The surface this nanobody covers is a short helix and the loop that follows it, on an archaeal CoA transferase (the sequence may be a single domain of the enzyme). The helix is rich in alanine, while the loop mixes hydrophobic and acidic side chains.

Target sequence: MPYRAFQAADGEVAIAVGSDAQWAKLVAALELTLPEDAEWSTNPSRVTDRVRVETCVAKAVAPLTRAEVEARLVGVPCAPVNRILEALDDAQAKATGARIETDGVPHVASPHRFHT

Starting nanobody: EVQLVESGGGLVQAGGSLRLSCVASGITISNRALAWYRQPPGNERDWVATIWGGIPVAADSVKGRFTVSRDNAKNTLYLQMNSLEPEDTATYYCWDFNRRIWGQGTLVTVSS

A model of the two together, with the target as the first chain:
Amino acid sequence: MPYRAFQAADGEVAIAVGSDAQWAKLVAALELTLPEDAEWSTNPSRVTDRVRVETCVAKAVAPLTRAEVEARLVGVPCAPVNRILEALDDAQAKATGARIETDGVPHVASPHRFHT
Amino acid sequence: EVQLVESGGGLVQAGGSLRLSCVASGITISNRALAWYRQPPGNERDWVATIWGGIPVAADSVKGRFTVSRDNAKNTLYLQMNSLEPEDTATYYCWDFNRRIWGQGTLVTVSS
């Protein structure tokens, strides 16, 4: 962790830290200010202190655009959330009146939203 | 008072090796995210390597050539630099992510 969306200046960006090495890259790239007592070198330690970890990352992301976050986080999985949601919402709107709900297809659902 | 003091820089020929030291005072380094950065002449500071929780991570540009380590008894962070290239010429800084402090830097010059 972290493995979630964060609010950037121009929308949300999803960040998915899959290893402790990716975490160390993120800390350097976003120039995080770590609490004095932060022992966040391992995923279990970050999970134990999830709220402070996520707050620290959120503060660093908030002033950046989603593009700036992507440019800084080379080697750390991240993508703008709004582009994904905008594409899904547009396809869903076009299908609203005619679409029968079908599981397992690229789904743009009625009644409004599907999630797994 | 927290201080970081780098040493070990100097002139070295390409292909050579050098070990930098960063002695910390006012903190215990074993629990901290400590890093080496470098500033090439006329350029911005670049991240080189971090050690945190005993786990070293290095930038791709130096991976396999540079190794960060620490000696908790001496409260000292090290950077072992092997296979040095002229592009490694820079002032090298120690950085503490928790206090956001820099050392004074130590100059490394790699000649061809």
């Amino acid at each position: 962790m972290p493995y979630r969306a964060f609010q950037a200046a121009d929308g949300e960006v999803a960040i998915a830290v899959g290893s402790d090495a990716q975490w160390a890259k993120l800390v350097a790239a976003l120039e995080l200010t770590l609490p004095e007592d932060a022992e966040w070198s391992t995923n279990p330690s970050r999970v134990t202190d999830r709220v402070r970890v996520e707050t620290c990352v959120a503060k660093a992301v908030a002033p950046l655009t989603r593009a700036e976050v992507e440019a800084r986080l080379v080697g750390v999985p991240c993508a703008p959330v709004n582009r994904i949601l905008e594409a899904l919402d547009d396809a869903q709107a076009k299908a609203t009146g005619a679409r029968i709900e079908t599981d397992g297809v690229p789904h743009v659902a009625s009644p409004h939203r599907f999630h797994t | 008072e927290v201080q970081l003091v780098e040493s070990g820089g100097g002139l070295v020929q390409a292909g050579g090796s050098l070990r930098l030291s960063c002695v910390a005072s006012g903190i215990t380094i074993s629990n901290r995210a400590l890093a080496w950065y470098r500033q090439p002449p006329g350029n911005e500071r670049d991240w080189v390597a971090t050690i945190w929780g005993g786990i070293p991570v290095a930038a791709d540009s130096v991976k396999g050539r540079f190794t960060v380590s620490r000696d908790n008894a001496k409260n000292t962070l090290y950077l072992q630099m092997n296979s040095l290239e002229p592009e490694d010429t820079a002032t090298y800084y120690c950085w503490d992510f928790n206090r956001r402090i820099w050392g004074q830097g130590t100059l490394v010059t790699v000649s061809s």

Every structure and every change in binding described here comes from computation, and none has been observed in an experiment. Numbering runs sequentially along each chain and follows no antibody scheme. Swaps are always in the binder, and each candidate is compared with the parent sequence, the best design up to that point.

## Candidate 1

N98R, in CDR3, ranks worse than the starting nanobody, which stays the parent sequence. A small neutral amide becomes a long cation, but neither design settles into a reliable pose, so there are no contacts to explain the drop.

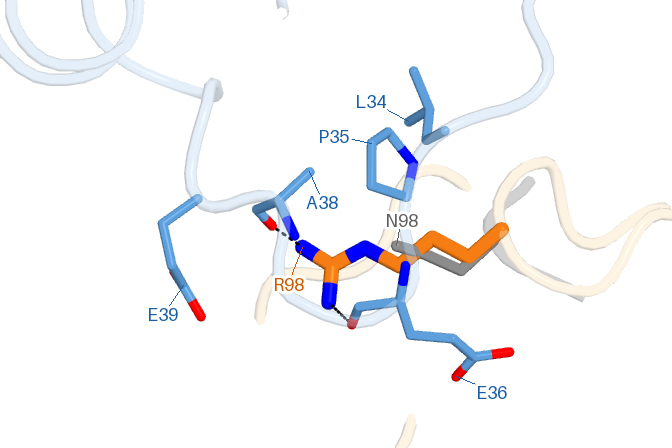
N98R beside target L34, P35, E36, A38 and E39, with the old side chain gray, the new one orange and target residues blue. These views use one predicted model apiece and draw its polar contacts as dashes; the text follows the consensus of the predictions, so the two can differ.

## Candidate 2

F97H, also in CDR3, underperforms in silico and is dropped. Histidine is smaller and more polar than phenylalanine. With the placement still uncertain, a preference for a hydrophobic ring here is only a guess.

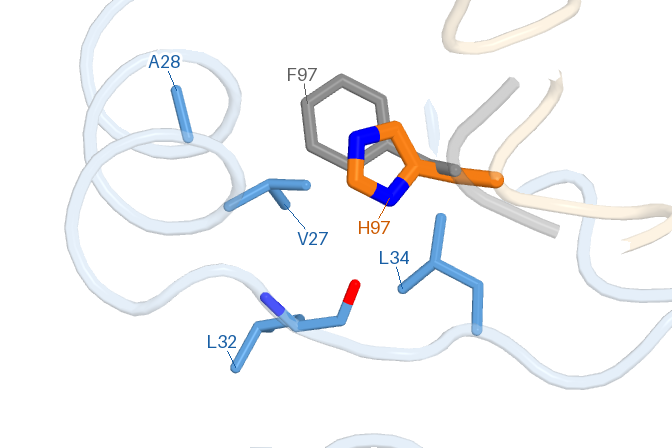
F97H near target V27, A28, L32 and L34.

## Candidate 3

With R32Y + N98S, computed binding goes up, and the pair enters the parent sequence. A credible pose appears. In CDR1, Y32 rests against target E36. In CDR3, S98 lies against the same glutamate and hydrogen bonds to the backbone of target L34 and P35. A short hydroxyl side chain plausibly suits this close approach to the loop, though neither swap can be credited alone.

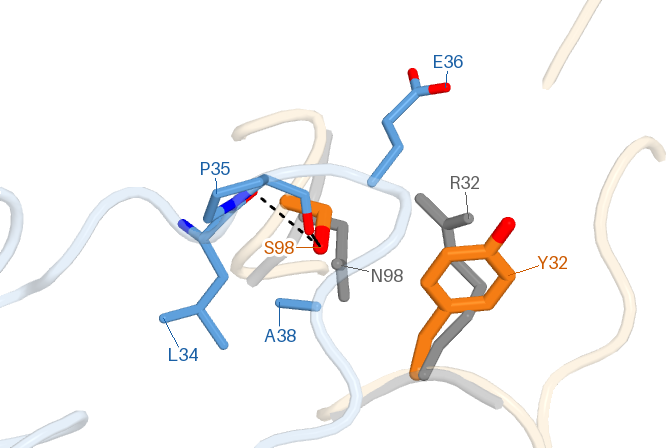
N98S and R32Y with target L34, P35, E36 and A38.

## Candidate 4

S98D is far inferior by the score, so serine stays. The pose becomes uncertain. Aspartate puts a negative charge where serine touched target E36, and it cannot donate a side-chain hydrogen bond to a backbone carbonyl. Either could account for the loss.

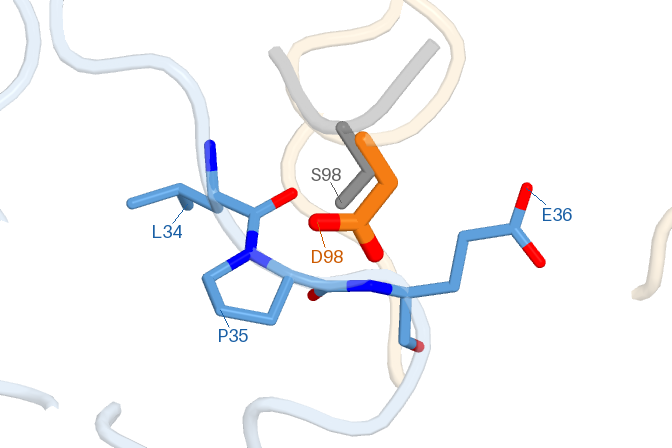
S98D laid onto the earlier design's pose, with target L34, P35 and E36.

## Candidate 5

N31F + A33I + W52Q ranks far worse and is discarded. The model no longer places the binder with confidence. In the parent sequence, CDR1 residues N31 and A33 only graze target A38 and L34, respectively, whereas W52 in CDR2 covers target W23, V27, L34, W40 and S41. Removing a broad ring from this mostly hydrophobic patch is the likeliest cause, although the bulkier CDR1 residues may contribute.

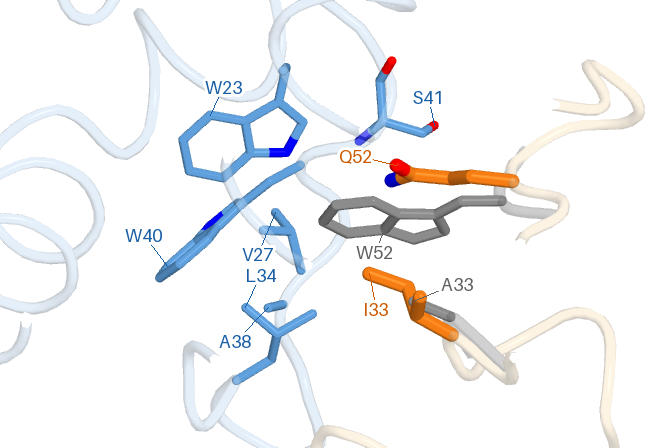
W52Q and A33I laid onto the earlier design's pose, with target W23, V27, L34, A38, W40 and S41.

## Candidate 6

T50I + W52Y + R99K is expected to enhance affinity greatly, and all three swaps carry forward. In CDR2, T50 only brushed target A28, while I50 sits against A24, V27 and A28, a nonpolar helix face well suited to isoleucine. Y52 covers the same patch as tryptophan and adds a hydrogen bond to the backbone of target W40. In CDR3, K99 keeps arginine's salt bridge to target E36.

The framework also engages further: binder Y37 hydrogen bonds to the backbone of target A28 and touches E31, and binder W47 reaches target A29. Meanwhile Y32 leaves target E36, and S98 loses its bond to target P35. The new contacts point to the CDR2 swaps, but neither is isolated.

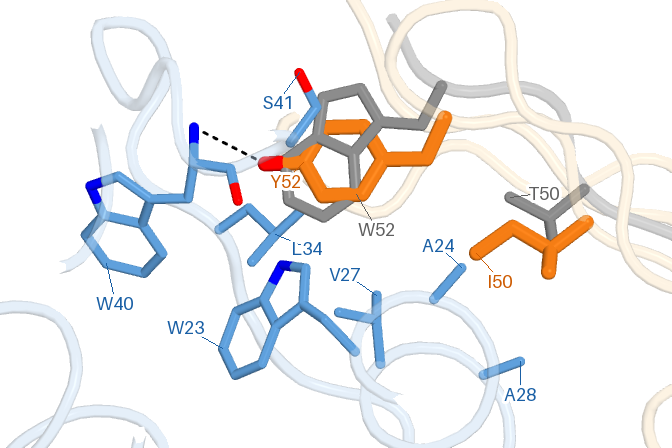
W52Y and T50I with target W23, A24, V27, A28, L34, W40 and S41.

## Candidate 7

Computed binding goes down sharply with I50T + S98N, and the parent sequence is kept. Threonine gives up the broad helix contact and just skims target A28. Binder Y37 loses target A28 and E31, and W47 loses target K25. N98 trades serine's contacts for a position against target L34, with hydrogen bonds to the backbone of P35 and A38, and binder N31 reaches target E39. These loop contacts apparently cannot make up for a looser hold on the helix.

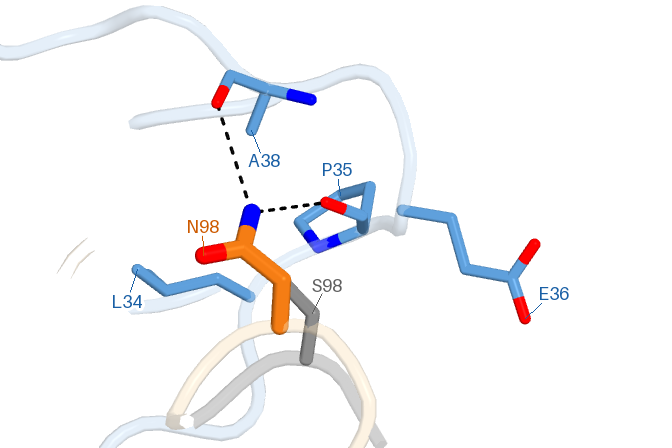
S98N with target L34, P35, E36 and A38.

## Candidate 8

Y32R outperforms the parent sequence in silico and is adopted, restoring the original CDR1 residue. The tyrosine no longer had a stable partner, whereas arginine forms a salt bridge with target E36, alongside binder K99. This swap stands alone, so the gain belongs to position 32, most likely through that charge pairing.

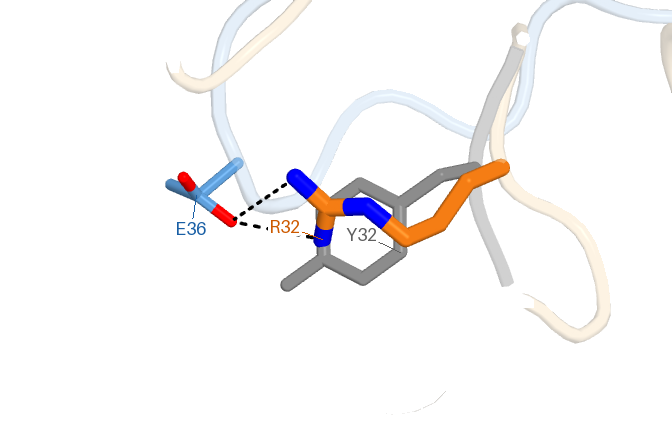
Y32R with target E36.

## Candidate 9

Y52K + R100H is expected to reduce affinity greatly and is not kept. No dependable pose remains. Lysine replaces the ring that lay across target W23, L34, W40 and S41 with a flexible, charged chain. In CDR3, R100 hydrogen bonded to target T33 and to the backbone of E31 and L32, a span histidine is probably too short to cover. Either loss could be responsible.

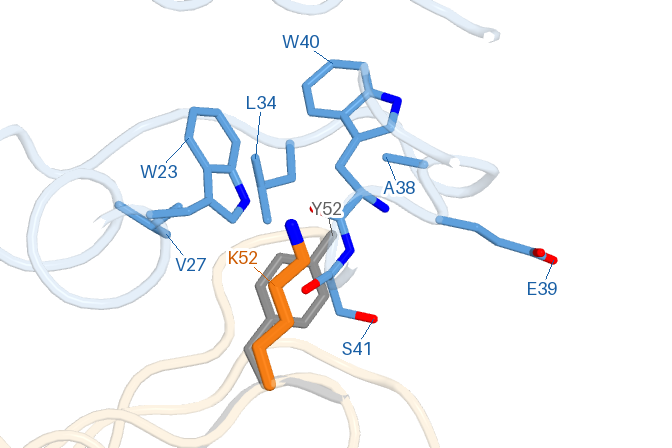
Y52K laid onto the earlier design's pose, with target W23, V27, L34, A38, E39, W40 and S41.

## Candidate 10

Y52F + V57I + K99R ranks worse, leaving the parent sequence unchanged. F52 covers the same patch but has no hydroxyl, and the bond to the backbone of target W40 disappears. In CDR2, I57 touches target A21 and K25 as valine did, and R99 keeps the salt bridge to target E36. Elsewhere, binder I55 loses target A21, and R100 loses its bond to target L32. The missing hydroxyl is a reasonable suspect, but not the only one.

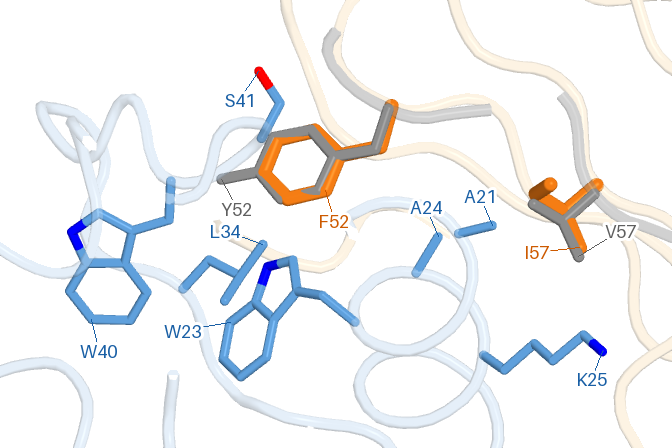
Y52F and V57I with target A21, W23, A24, K25, L34, W40 and S41.

## Candidate 11

R32P + R100S is inferior by the score and is set aside. Proline forfeits the salt bridge to target E36 and only grazes A38. S100 still hydrogen bonds to target T33 but no longer reaches the backbone of E31 and L32. Binder Y52 and S98 also lose their backbone bonds to target W40 and L34, respectively, suggesting a looser grip along the whole loop.

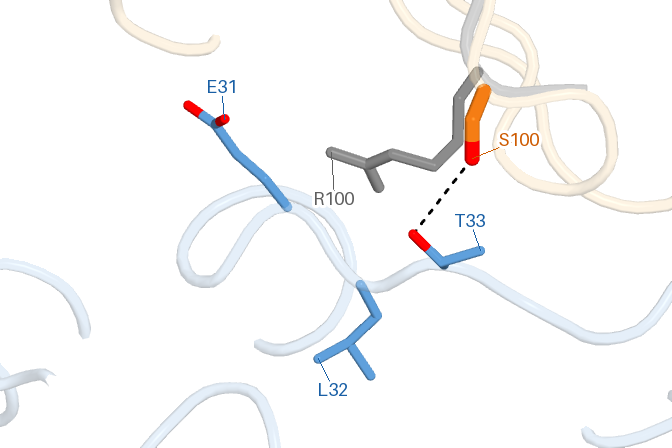
R100S with target E31, L32 and T33.

## Candidate 12

I50F + F97I + R100T underperforms by a wide margin in silico and is dropped. The binder's position becomes uncertain. In the parent sequence, F97 lies against target V27, A28, E31 and L34, and its main chain hydrogen bonds to that of L34. Isoleucine may fill this space poorly, F50 may crowd the helix, and T100 lacks arginine's reach. These effects cannot be separated.

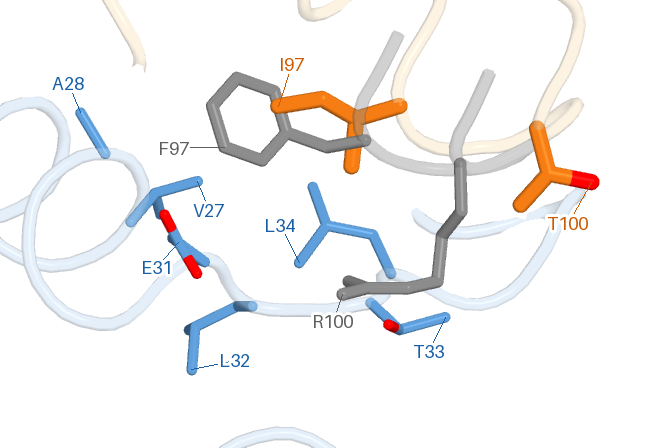
F97I and R100T with target V27, A28, E31, L32, T33 and L34.

## Candidate 13

S98D, now on the newer parent sequence, again ranks worse and is not kept. This time the pose holds. Aspartate exchanges serine's bond to the backbone of target L34 for one to the backbone of E36, but sits close to that glutamate's negative charge. Binder K99 also loses its close fit against target E36. Repulsion is consistent with both aspartate results.

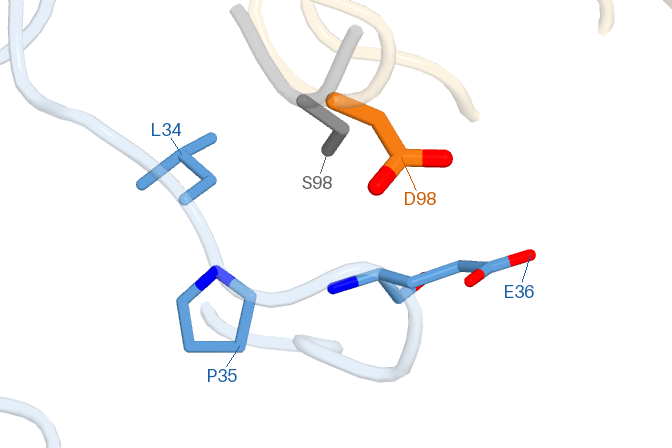
S98D with target L34, P35 and E36.

## Candidate 14

For I50T + F97Y + R100N, computed binding goes down, and the parent sequence stands. T50 makes only glancing contact with target A24 and A28. Y97 keeps most of phenylalanine's contacts, including the main-chain bond, but loses target E31. N100 holds target T33 without the backbone bonds to E31 and L32, and binder V57 gains target A24.

As in candidate 7, binder Y37 loses target A28 and E31, and W47 loses target K25. The two candidates share only I50T, which suggests that isoleucine helps seat the framework on the helix.

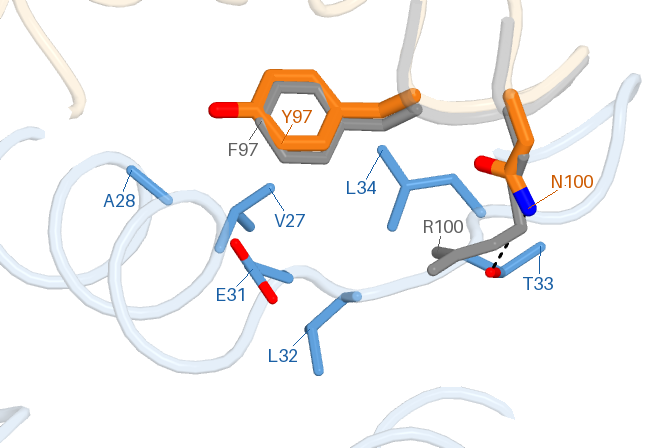
F97Y and R100N with target V27, A28, E31, L32, T33 and L34.

## Candidate 15

A33V + I55L + S98N ranks about level with the parent sequence, which is retained. V33 makes fuller contact with target L34 than alanine did, and L55 in CDR2 touches target D20 and A21 just as isoleucine did. N98 stays against target E36 and hydrogen bonds to the backbone of L34 and P35. Binder Y52 moves its hydrogen bond from target W40 to W23 and, like V57, gains target A24, while K99 fits less closely against target E36.

Gains and losses seem to cancel. Asparagine appears tolerable at 98 in this setting, which points further to I50T as the main liability in candidate 7.

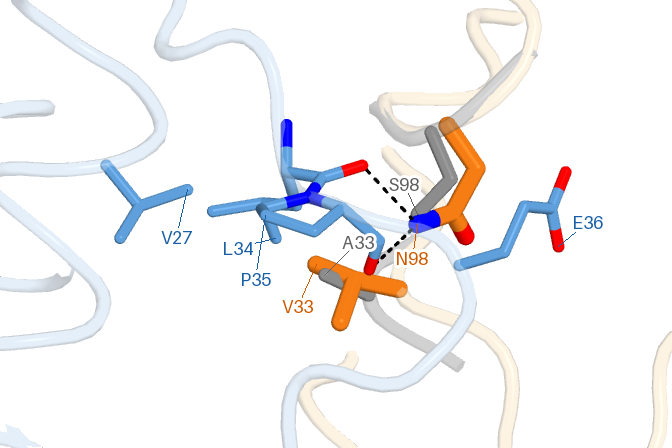
S98N and A33V with target V27, L34, P35 and E36.

## Candidate 16

R32Y + Y52S + R100Y is far inferior by the score and is discarded. The model finds no convincing placement. The swaps remove a salt bridge to target E36, the ring over target W23, L34 and W40, and the arginine that bonded along target E31 to T33. Candidate 8 already shows a cost for tyrosine at 32, and the other two swaps probably add to it.

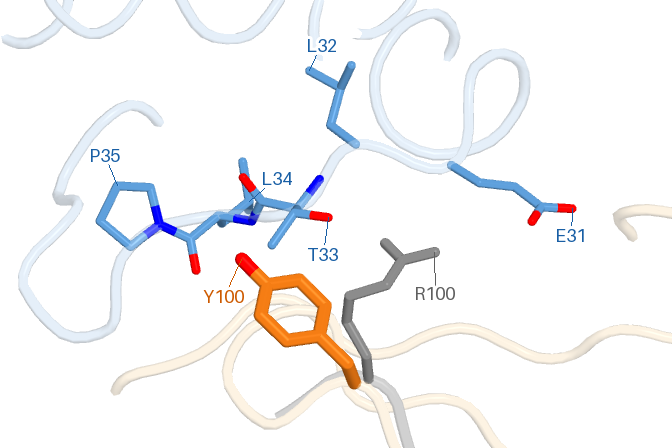
R100Y laid onto the earlier design's pose, with target E31, L32, T33, L34 and P35.

## Candidate 17

G53H + F97W + K99N ranks far worse and is not adopted. Again the pose is unresolved. Histidine adds bulk in CDR2 where glycine just brushed target S41, tryptophan may be too large for the space F97 fills, and asparagine cannot form a salt bridge with target E36. Any of these could contribute.

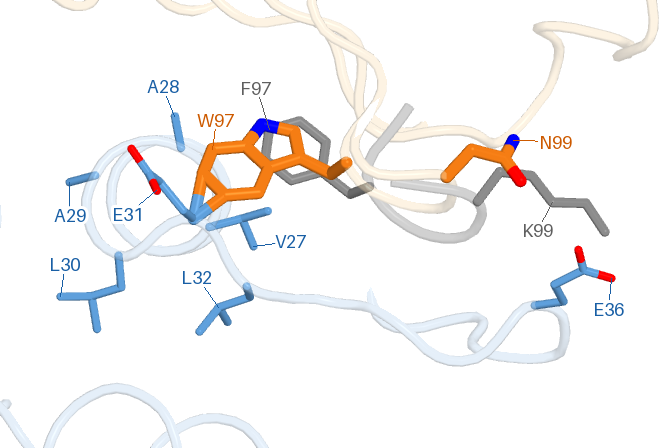
F97W and K99N with target V27, A28, A29, L30, E31, L32 and E36.

## What the target wants

The best design is candidate 8, which differs from the start by T50I + W52Y + N98S + R99K. It ranks far better than the starting nanobody, and its predicted interface is confident.

Final sequence: EVQLVESGGGLVQAGGSLRLSCVASGITISNRALAWYRQPPGNERDWVAIIYGGIPVAADSVKGRFTVSRDNAKNTLYLQMNSLEPEDTATYYCWDFSKRIWGQGTLVTVSS

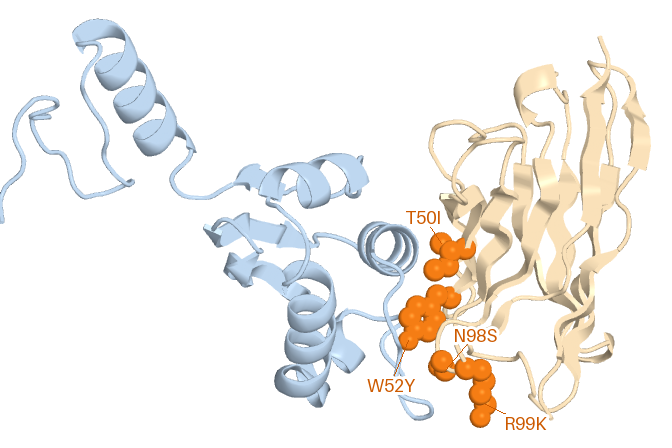
The final complex, with the target pale blue, the binder pale orange and the side chains that differ from the start as orange spheres.

Along the helix, the predictions favor nonpolar contact: isoleucine at binder position 50 against target A24, V27 and A28, flanked by framework Y37 and W47 and by aliphatic residues at 55 and 57. They favor an aromatic ring at 52 over target W23, L34 and W40, with tyrosine offering an extra hydrogen bond, and phenylalanine at 97 where helix meets loop.

Along the loop, they favor positive charges at binder positions 32 and 99 around target E36, a small neutral hydrogen bonder such as serine at 98, and arginine at 100 to reach target T33 and the backbone of E31 and L32.

The clearest thing to avoid is an acidic residue at 98, beside target E36, and tyrosine is a poorer choice than arginine at 32 in this pose. Threonine at 50, a nonaromatic residue at 52, and replacements for F97 or R100 also accompany lower predicted binding, though most of that evidence comes from combined swaps.